A surface rich in aspartate and glutamate poses a chemical problem: a binder that covers it must compensate the carboxylates for the water they lose, while also fitting the uncharged side chains between them. Such a surface, mostly helical, was the site addressed here by a nanobody (VHH) against caspase recruitment domain-containing protein 18. All structures and outcomes were model-based predictions, and none was tested experimentally.

Target sequence: MADQLLRKKRRIFIHSVGAGTINALLDCLLEDEVISQEDMNKVRDENDTVMDKARVLIDLVTGKGPKSCCKFIKHLCEEDPQLASKMGLH

Starting nanobody: QVQLVESGGGLVQAGGSLRLSCAASGSTYIPFSMGWYRQAPGKQREVVATSRDNGSTRYADSVKGRFTISRDNDKNTVDLQMNNLKPEDTADYYCRALIRNGGGLYTFYWGQGTQVTVSS

Modelled complex:
Amino acid sequence: MADQLLRKKRRIFIHSVGAGTINALLDCLLEDEVISQEDMNKVRDENDTVMDKARVLIDLVTGKGPKSCCKFIKHLCEEDPQLASKMGLH
Amino acid sequence: QVQLVESGGGLVQAGGSLRLSCAASGSTYIPFSMGWYRQAPGKQREVVATSRDNGSTRYADSVKGRFTISRDNDKNTVDLQMNNLKPEDTADYYCRALIRNGGGLYTFYWGQGTQVTVSS
């Protein structure tokens, strides 16, 4: 299930993702209504480091269930193929 | 105030084509995303296709290869060319714009919808 896969890849994502990819994921997830404007503000504005933003983002999405995690993985594969490959995703 | 108006819906036989158009007015910002969504009776609304301000496009798997989304920034329109239509494409089709305001705030704007009916 997509949520279990994302839990297994959590550490690699947090330690490898760049700010540009986080911003792209936030935009994609808002467009898909996986996250709200409030969620985006929390990730973007309430965390100082890229790693903290990554931590909050992946945990937020994981908590929303398998369909949301599937959308996150799809967007990650499209927006940052190199990171997706490093994480063993499509 | 932002308004979106759809056109181009109608009745068509399976295998046929339709072109939907959506005209945006009243926007002070260029939409981050414009796209087409559809809702069949008794079903949840689903994304059909979206077009980003950076030119990227995305399609639902069920329409890939049959539908083409395009934007015209000069006319402030987004169109959906629908080819090889199937009865399962029957739905109300809605245009949506996602506009990013100052401060990074996003607002969704919806059109009133246009009905597409594909007869067998």

Residues were numbered sequentially along each chain, not by an antibody scheme. Every replacement was made in the nanobody and compared with the incumbent, the best design up to that point.

## Variant 1: R58P

R58P lowered predicted affinity relative to the starting design. In CDR2, Arg58 had formed a salt bridge with target Glu78 and a hydrogen bond to target His75. Proline could supply neither and may also have strained the backbone, although the variant could not be placed reliably on the target.

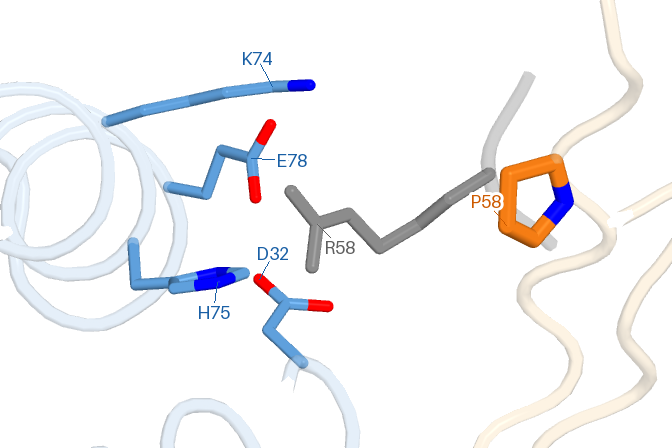
R58P near target His75 and Glu78, with the old side chain gray, the new one orange and target residues blue. Each close-up shows one of several predicted models, with close polar atoms joined by dashes; the text goes by what most predictions agree on, which may be fewer bonds.

## Variant 2: F32Y and S33T

The F32Y/S33T variant, built from the incumbent, was predicted to be much the weaker binder. In CDR1, Phe32 had rested against target Asp27, and Ser33 had touched and hydrogen-bonded to target Glu31. The added hydroxyl or methyl group might have crowded these carboxylates, but no dependable binding geometry emerged, and the two effects could not be separated.

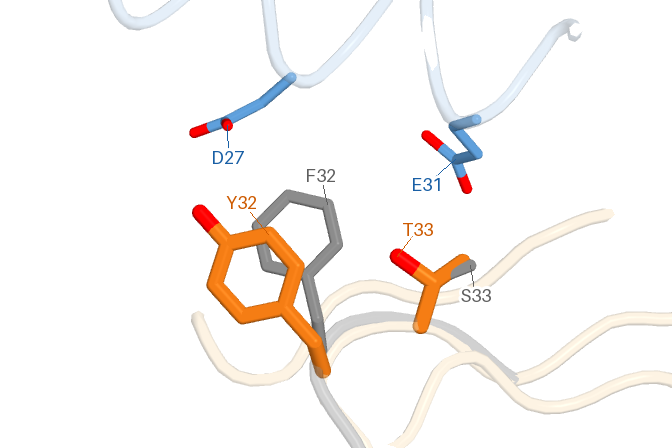
F32Y and S33T, laid onto the earlier design's pose, with target Asp27 and Glu31.

## Variant 3: G104Y and L105P

The computed outcome for G104Y with L105P was a large loss. In CDR3, Gly104 had only grazed target Gln37 and Arg44, while Leu105 lay against that glutamine. Replacing a flexible glycine and placing a rigid proline beside it could have reshaped the loop, though the modelled complex was too uncertain to show this.

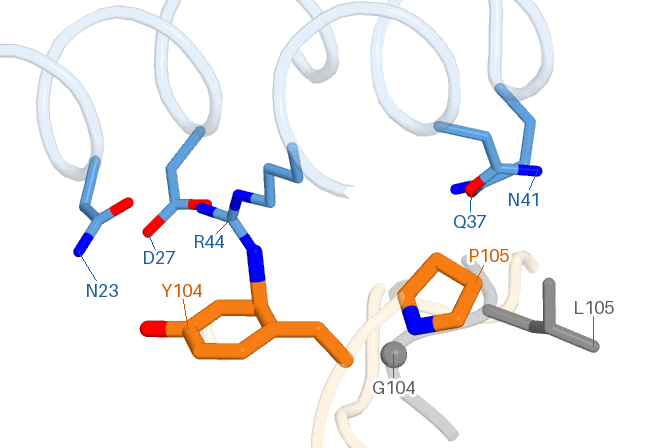
G104Y and L105P near target Gln37, Asn41 and Arg44.

## Variant 4: R52E

For R52E, the predicted change in binding was a decrease. Arg52 in CDR2 had formed a salt bridge with target Glu31, whereas Glu52 lay against target Asn23, close to the like charge of Asp27. The nanobody shifted: its Ser33 lost Glu31, and its Phe32 left Asp27 for target Asn23, Met40 and Arg44. Charge reversal had probably both removed an anchor and introduced repulsion.

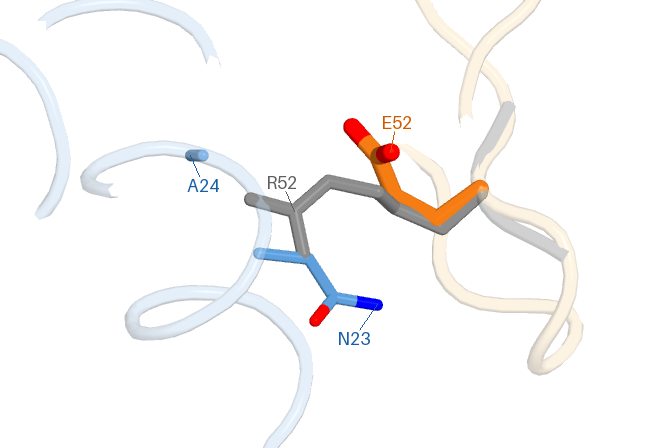
R52E, with the old binder laid onto the new pose, near target Asn23 and Ala24.

## Variant 5: R58H and F108Y

Our calculations indicated that R58H with F108Y strongly disfavored complex formation. Histidine, shorter and mostly neutral, was an unlikely substitute for Arg58 against target His75 and Glu78. In CDR3, Phe108 had contacted target Glu33, and tyrosine added a hydroxyl to that ring. No trustworthy arrangement was obtained, leaving each replacement's share unknown.

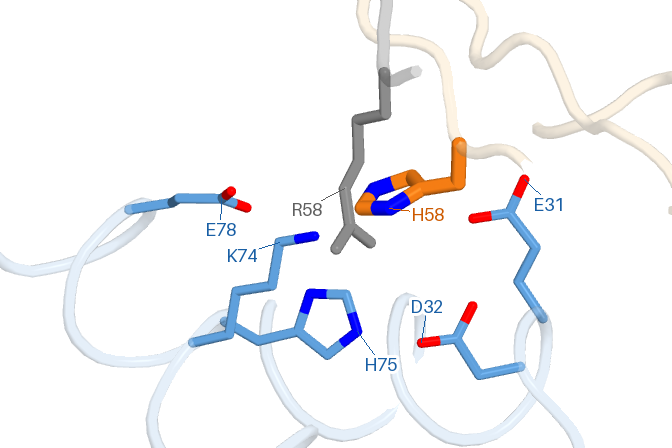
R58H near target His75 and Glu78.

## Variant 6: N54D

The N54D variant's predicted affinity was essentially maintained. Neither asparagine nor aspartate at this CDR2 position made persistent contact with the target, which may explain why an added negative charge was tolerated. Nanobody Arg58 lost its hydrogen bond to target His75 without evident cost. The replacement was not kept.

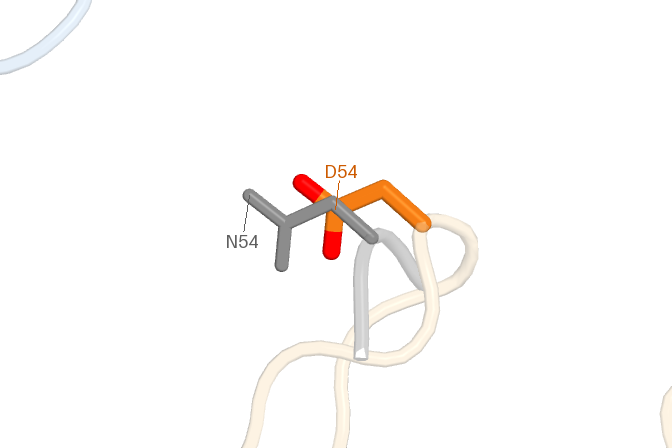
N54D, with no target residue close enough to be drawn.

## Variant 7: L98M and G104Y

Together, L98M and G104Y raised predicted affinity, and the variant became the incumbent. In CDR3, Leu98 had touched target Glu31; the longer, more flexible methionine also reached Leu30. Where glycine had offered little, Tyr104 lay along target Asn41, Arg44 and Asp45, hydrogen-bonded to Asp45, and made a backbone hydrogen bond with Gln37. Nanobody Arg100 gained a salt bridge with target Asp27, while Ser33 lost its packing against Glu31.

Broader coverage plausibly explained the gain, although neither replacement could be credited alone. Because G104Y was accommodated here, proline became the likelier culprit in variant 3.

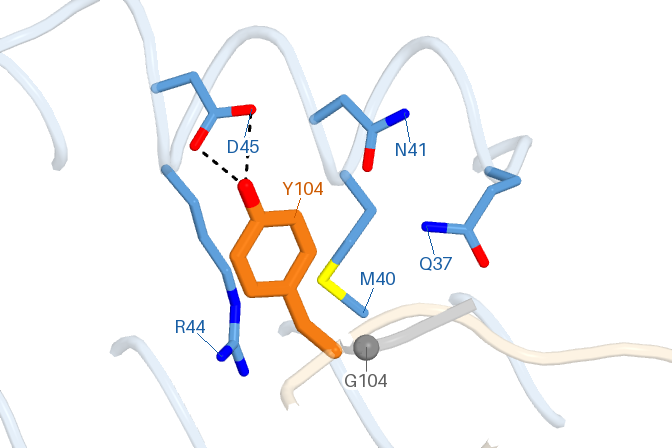
G104Y with target Gln37, Asn41, Arg44 and Asp45.

## Variant 8: N101Y and G102P

Built from that incumbent, the N101Y/G102P variant was predicted to be the stronger binder, and both replacements were carried forward. Neither CDR3 position engaged the target consistently, before or after, so contacts did not explain the result. Proline may have stiffened the loop in a useful shape, but this remained conjecture.

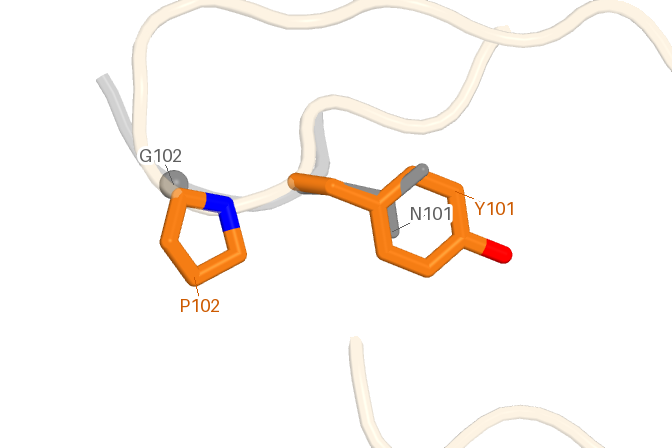
N101Y and G102P, with no target residue near enough to be drawn.

## Variant 9: M98R

The predicted outcome for M98R, against the incumbent, was a large loss. Met98 had covered target Leu30 and Glu31, and the arginine variant gave no credible complex. Despite the nearby carboxylate, the position apparently suited a nonpolar side chain, perhaps because a charge was costly to bury beside leucine.

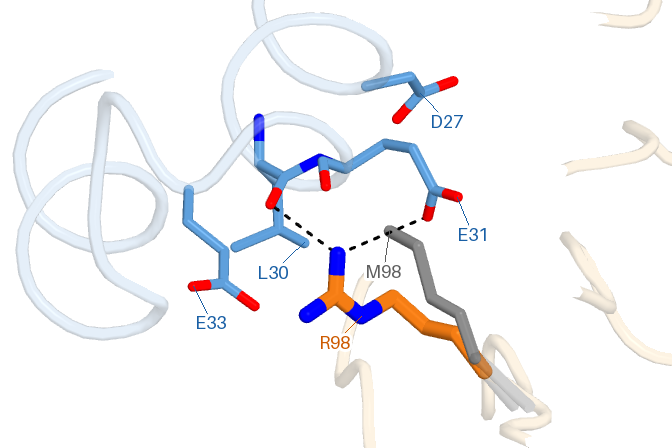
M98R near target Leu30 and Glu31.

## Variant 10: F32L and Y104V

For F32L with Y104V, the computed change in binding was a steep decrease. Leu32 still touched target Asp27. Val104 kept the backbone hydrogen bond with target Gln37 and the contact with Arg44, which were Tyr104's persistent interactions in this incumbent. Elsewhere, nanobody Met98 lost target Leu30, Leu105 lost Gln37, and Phe108 gained Glu31. Exchanging aromatic rings for smaller side chains may have loosened the surrounding fit.

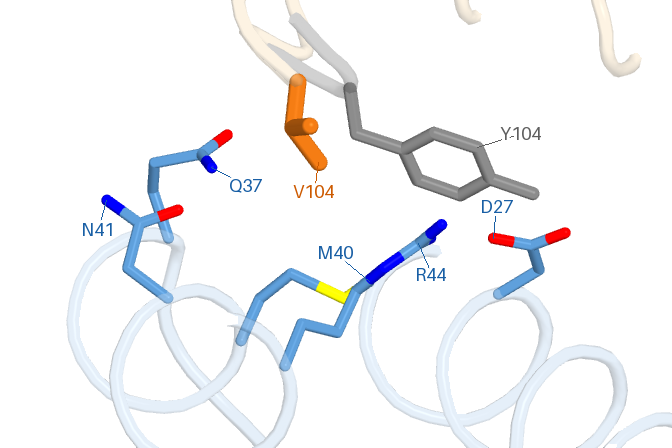
Y104V with target Gln37, Met40 and Arg44.

## Variant 11: T50Q and Y106R

Our calculations indicated that T50Q with Y106R markedly disfavored association. In CDR3, Tyr106 had hydrogen-bonded to target Asp27, lain across Leu30 and Met40, and made a backbone hydrogen bond with Gln37. Arginine formed a salt bridge with Asp27 and retained the other contacts. In CDR2, Gln50 pressed against target Glu31, which threonine had only brushed. Nanobody Phe32 and Ser33 also gained packing against Glu31, while Leu105 lost Gln37.

The contacts did not readily explain the loss. Arginine may have covered the nonpolar patch less well than a ring, or glutamine may have crowded Glu31.

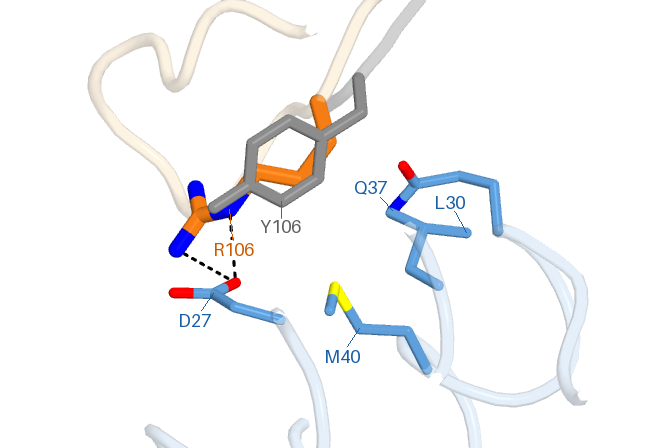
Y106R with target Asp27, Leu30, Gln37 and Met40.

## Variant 12: Y106I

The Y106I variant's predicted affinity decreased sharply. Isoleucine preserved the contacts with target Leu30 and Met40 and the backbone hydrogen bond with Gln37, but could not hydrogen-bond to Asp27. This single replacement suggested that hydrophobicity was insufficient, and that tyrosine's hydroxyl, its flat ring or both mattered.

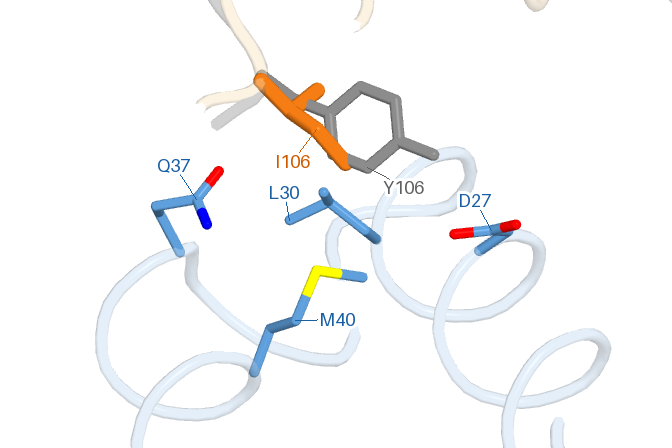
Y106I with target Asp27, Leu30, Gln37 and Met40.

## Variant 13: Y104W and Y106F

Relative to the incumbent, Y104W with Y106F greatly lowered predicted affinity. Trp104 kept tyrosine's contacts with target Gln37 and Arg44. Phe106 likewise kept those with target Leu30, Met40 and Gln37, but lacked the hydrogen bond to Asp27. As in variant 12, this pointed to the hydroxyl, although tryptophan's bulk could have contributed.

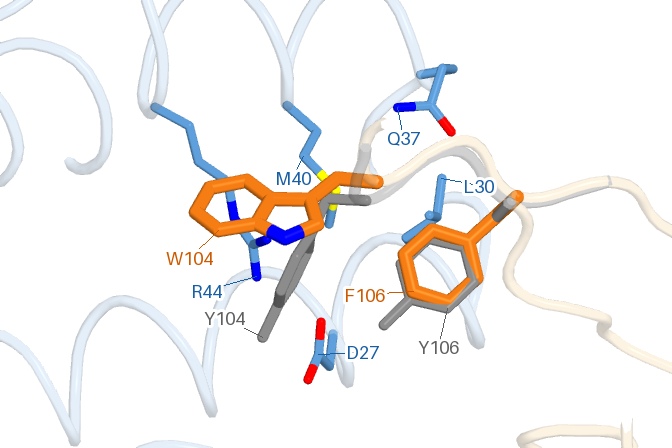
Y106F and Y104W with target Asp27, Leu30, Gln37, Met40 and Arg44.

## Variant 14: L105Q

The L105Q variant was predicted to bind more strongly than the incumbent, which it replaced. Glutamine retained leucine's contact with target Gln37 and added a hydrogen bond to Asn41. An amide probably suited these polar neighbors because it offered similar bulk together with a hydrogen-bond donor and acceptor.

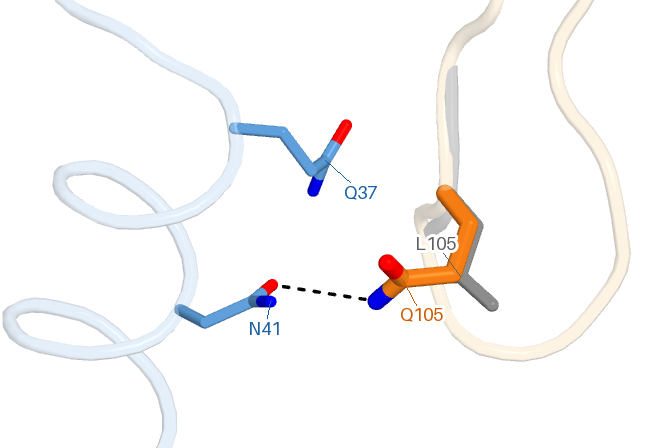
L105Q with target Gln37 and Asn41.

## Variant 15: M98R

With the Gln105 design as the point of comparison, the computed outcome for M98R was again a large loss. Methionine had still contacted target Leu30 and Glu31, and the arginine variant again could not be positioned with confidence. The repetition supported a preference for an uncharged side chain here.

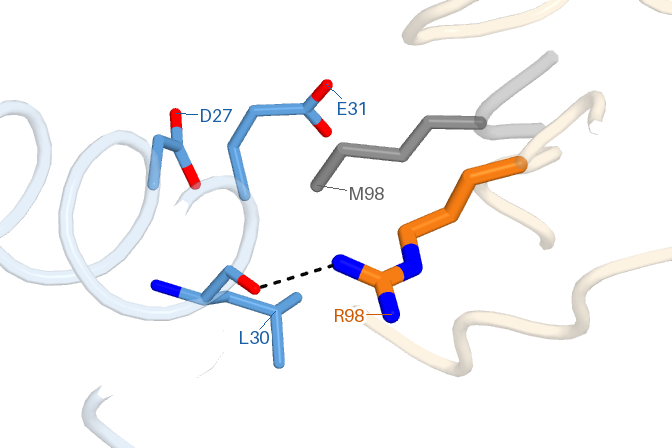
M98R near target Asp27, Leu30 and Glu31.

## Variant 16: F108Y

For F108Y alone, the predicted change in binding was a pronounced decrease. In this incumbent, Phe108 lay against target Leu30; tyrosine exchanged that contact for a hydrogen bond to the same residue's backbone. The new bond apparently did not repay the lost packing and the cost of dehydrating a hydroxyl. This replacement may therefore have contributed in variant 5 too.

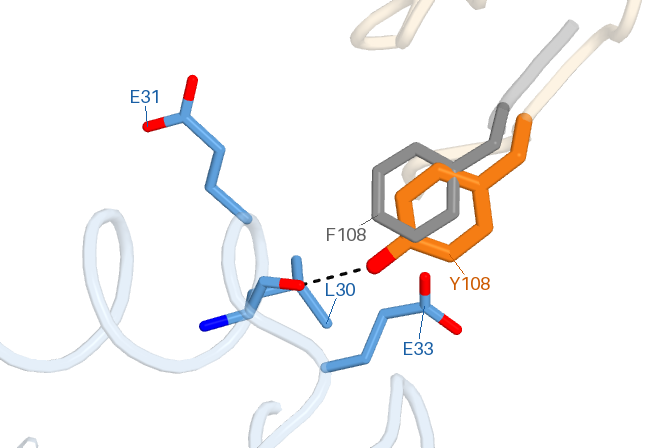
F108Y with target Leu30, Glu31 and Glu33.

## Variant 17: R96M

Our calculations indicated that R96M disfavored complex formation. At the base of CDR3, Arg96 had formed a salt bridge with target Glu33 and a hydrogen bond to the backbone of Glu31. Methionine, lacking charge and side-chain donors, made no lasting contact. Nanobody Tyr37 and Thr50 gained hydrogen bonds to Glu31, the former to its backbone, but these apparently did not compensate.

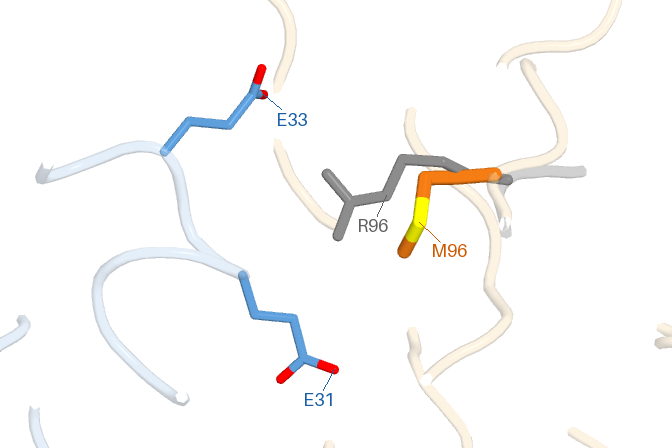
R96M with target Glu31 and Glu33.

## Variant 18: F32L and R52N

The F32L/R52N variant's predicted affinity fell substantially. Leu32 remained against target Asp27, but the short, neutral Asn52 scarcely reached Glu31, with which arginine had formed a salt bridge. Nanobody Thr50 and Phe108 gained contact with Glu31, while Gln105 lost its packing against target Gln37. The missing bridge was a plausible cause, consistent with variant 4, but F32L was never examined alone.

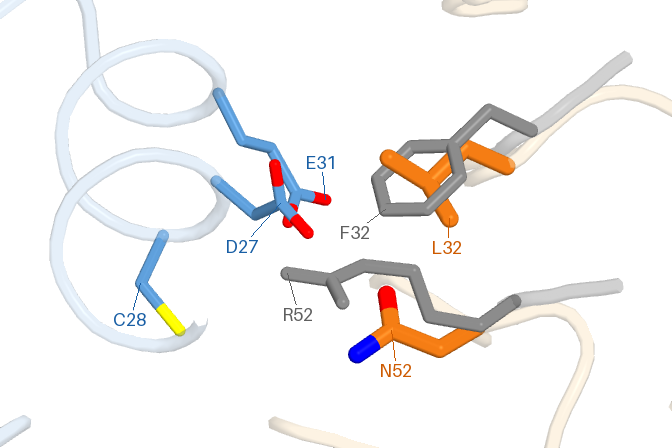
R52N and F32L with target Asp27, Cys28 and Glu31.

## Final design and site preferences

The best design was variant 14, carrying L98M, N101Y, G102P, G104Y and L105Q, all in CDR3. It was predicted to bind far more strongly than the starting nanobody, and its interface was modelled with confidence.

Final nanobody: QVQLVESGGGLVQAGGSLRLSCAASGSTYIPFSMGWYRQAPGKQREVVATSRDNGSTRYADSVKGRFTISRDNDKNTVDLQMNNLKPEDTADYYCRAMIRYPGYQYTFYWGQGTQVTVSS

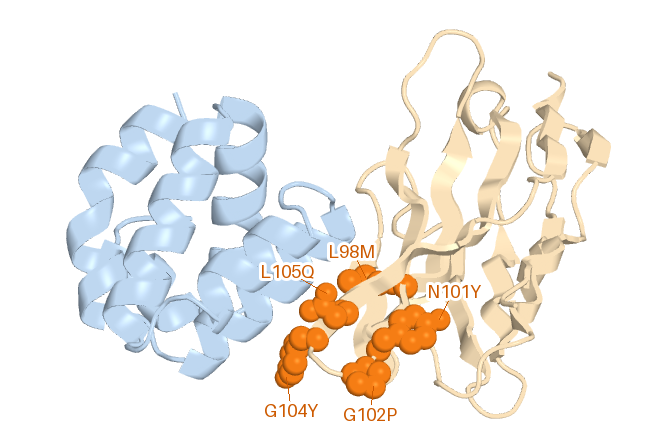
The whole final complex, with the target pale blue, the binder pale orange and side chains that differ from the start as orange spheres.

The predictions favored arginines facing the target's carboxylates: Arg52 toward Glu31, Arg58 toward Glu78 and Glu79, and Arg96 toward Glu33. Arg100 and framework Arg45, never varied, also bridged to target Asp27 and Glu33, respectively. Around target Leu30 and Met40, the preference was for nonpolar surface, supplied by nanobody Met98, Phe108 and the ring of Tyr106, whose hydroxyl reached Asp27. Along target Gln37, Asn41 and Arg44, the favored combination was tyrosine at nanobody position 104 and glutamine at 105. Nanobody Phe32, Ser33, Tyr101 and Pro102 were also retained, although the evidence for each came only from paired replacements.

The predictions argued against removing or reversing the interface arginines' charges, placing arginine at 98, adding a hydroxyl at 108, replacing Tyr106 and, less certainly, introducing proline at 105. Even on this acidic surface, a new salt bridge or hydrogen bond did not ensure a predicted gain, particularly where it came at the expense of nonpolar packing against target Leu30.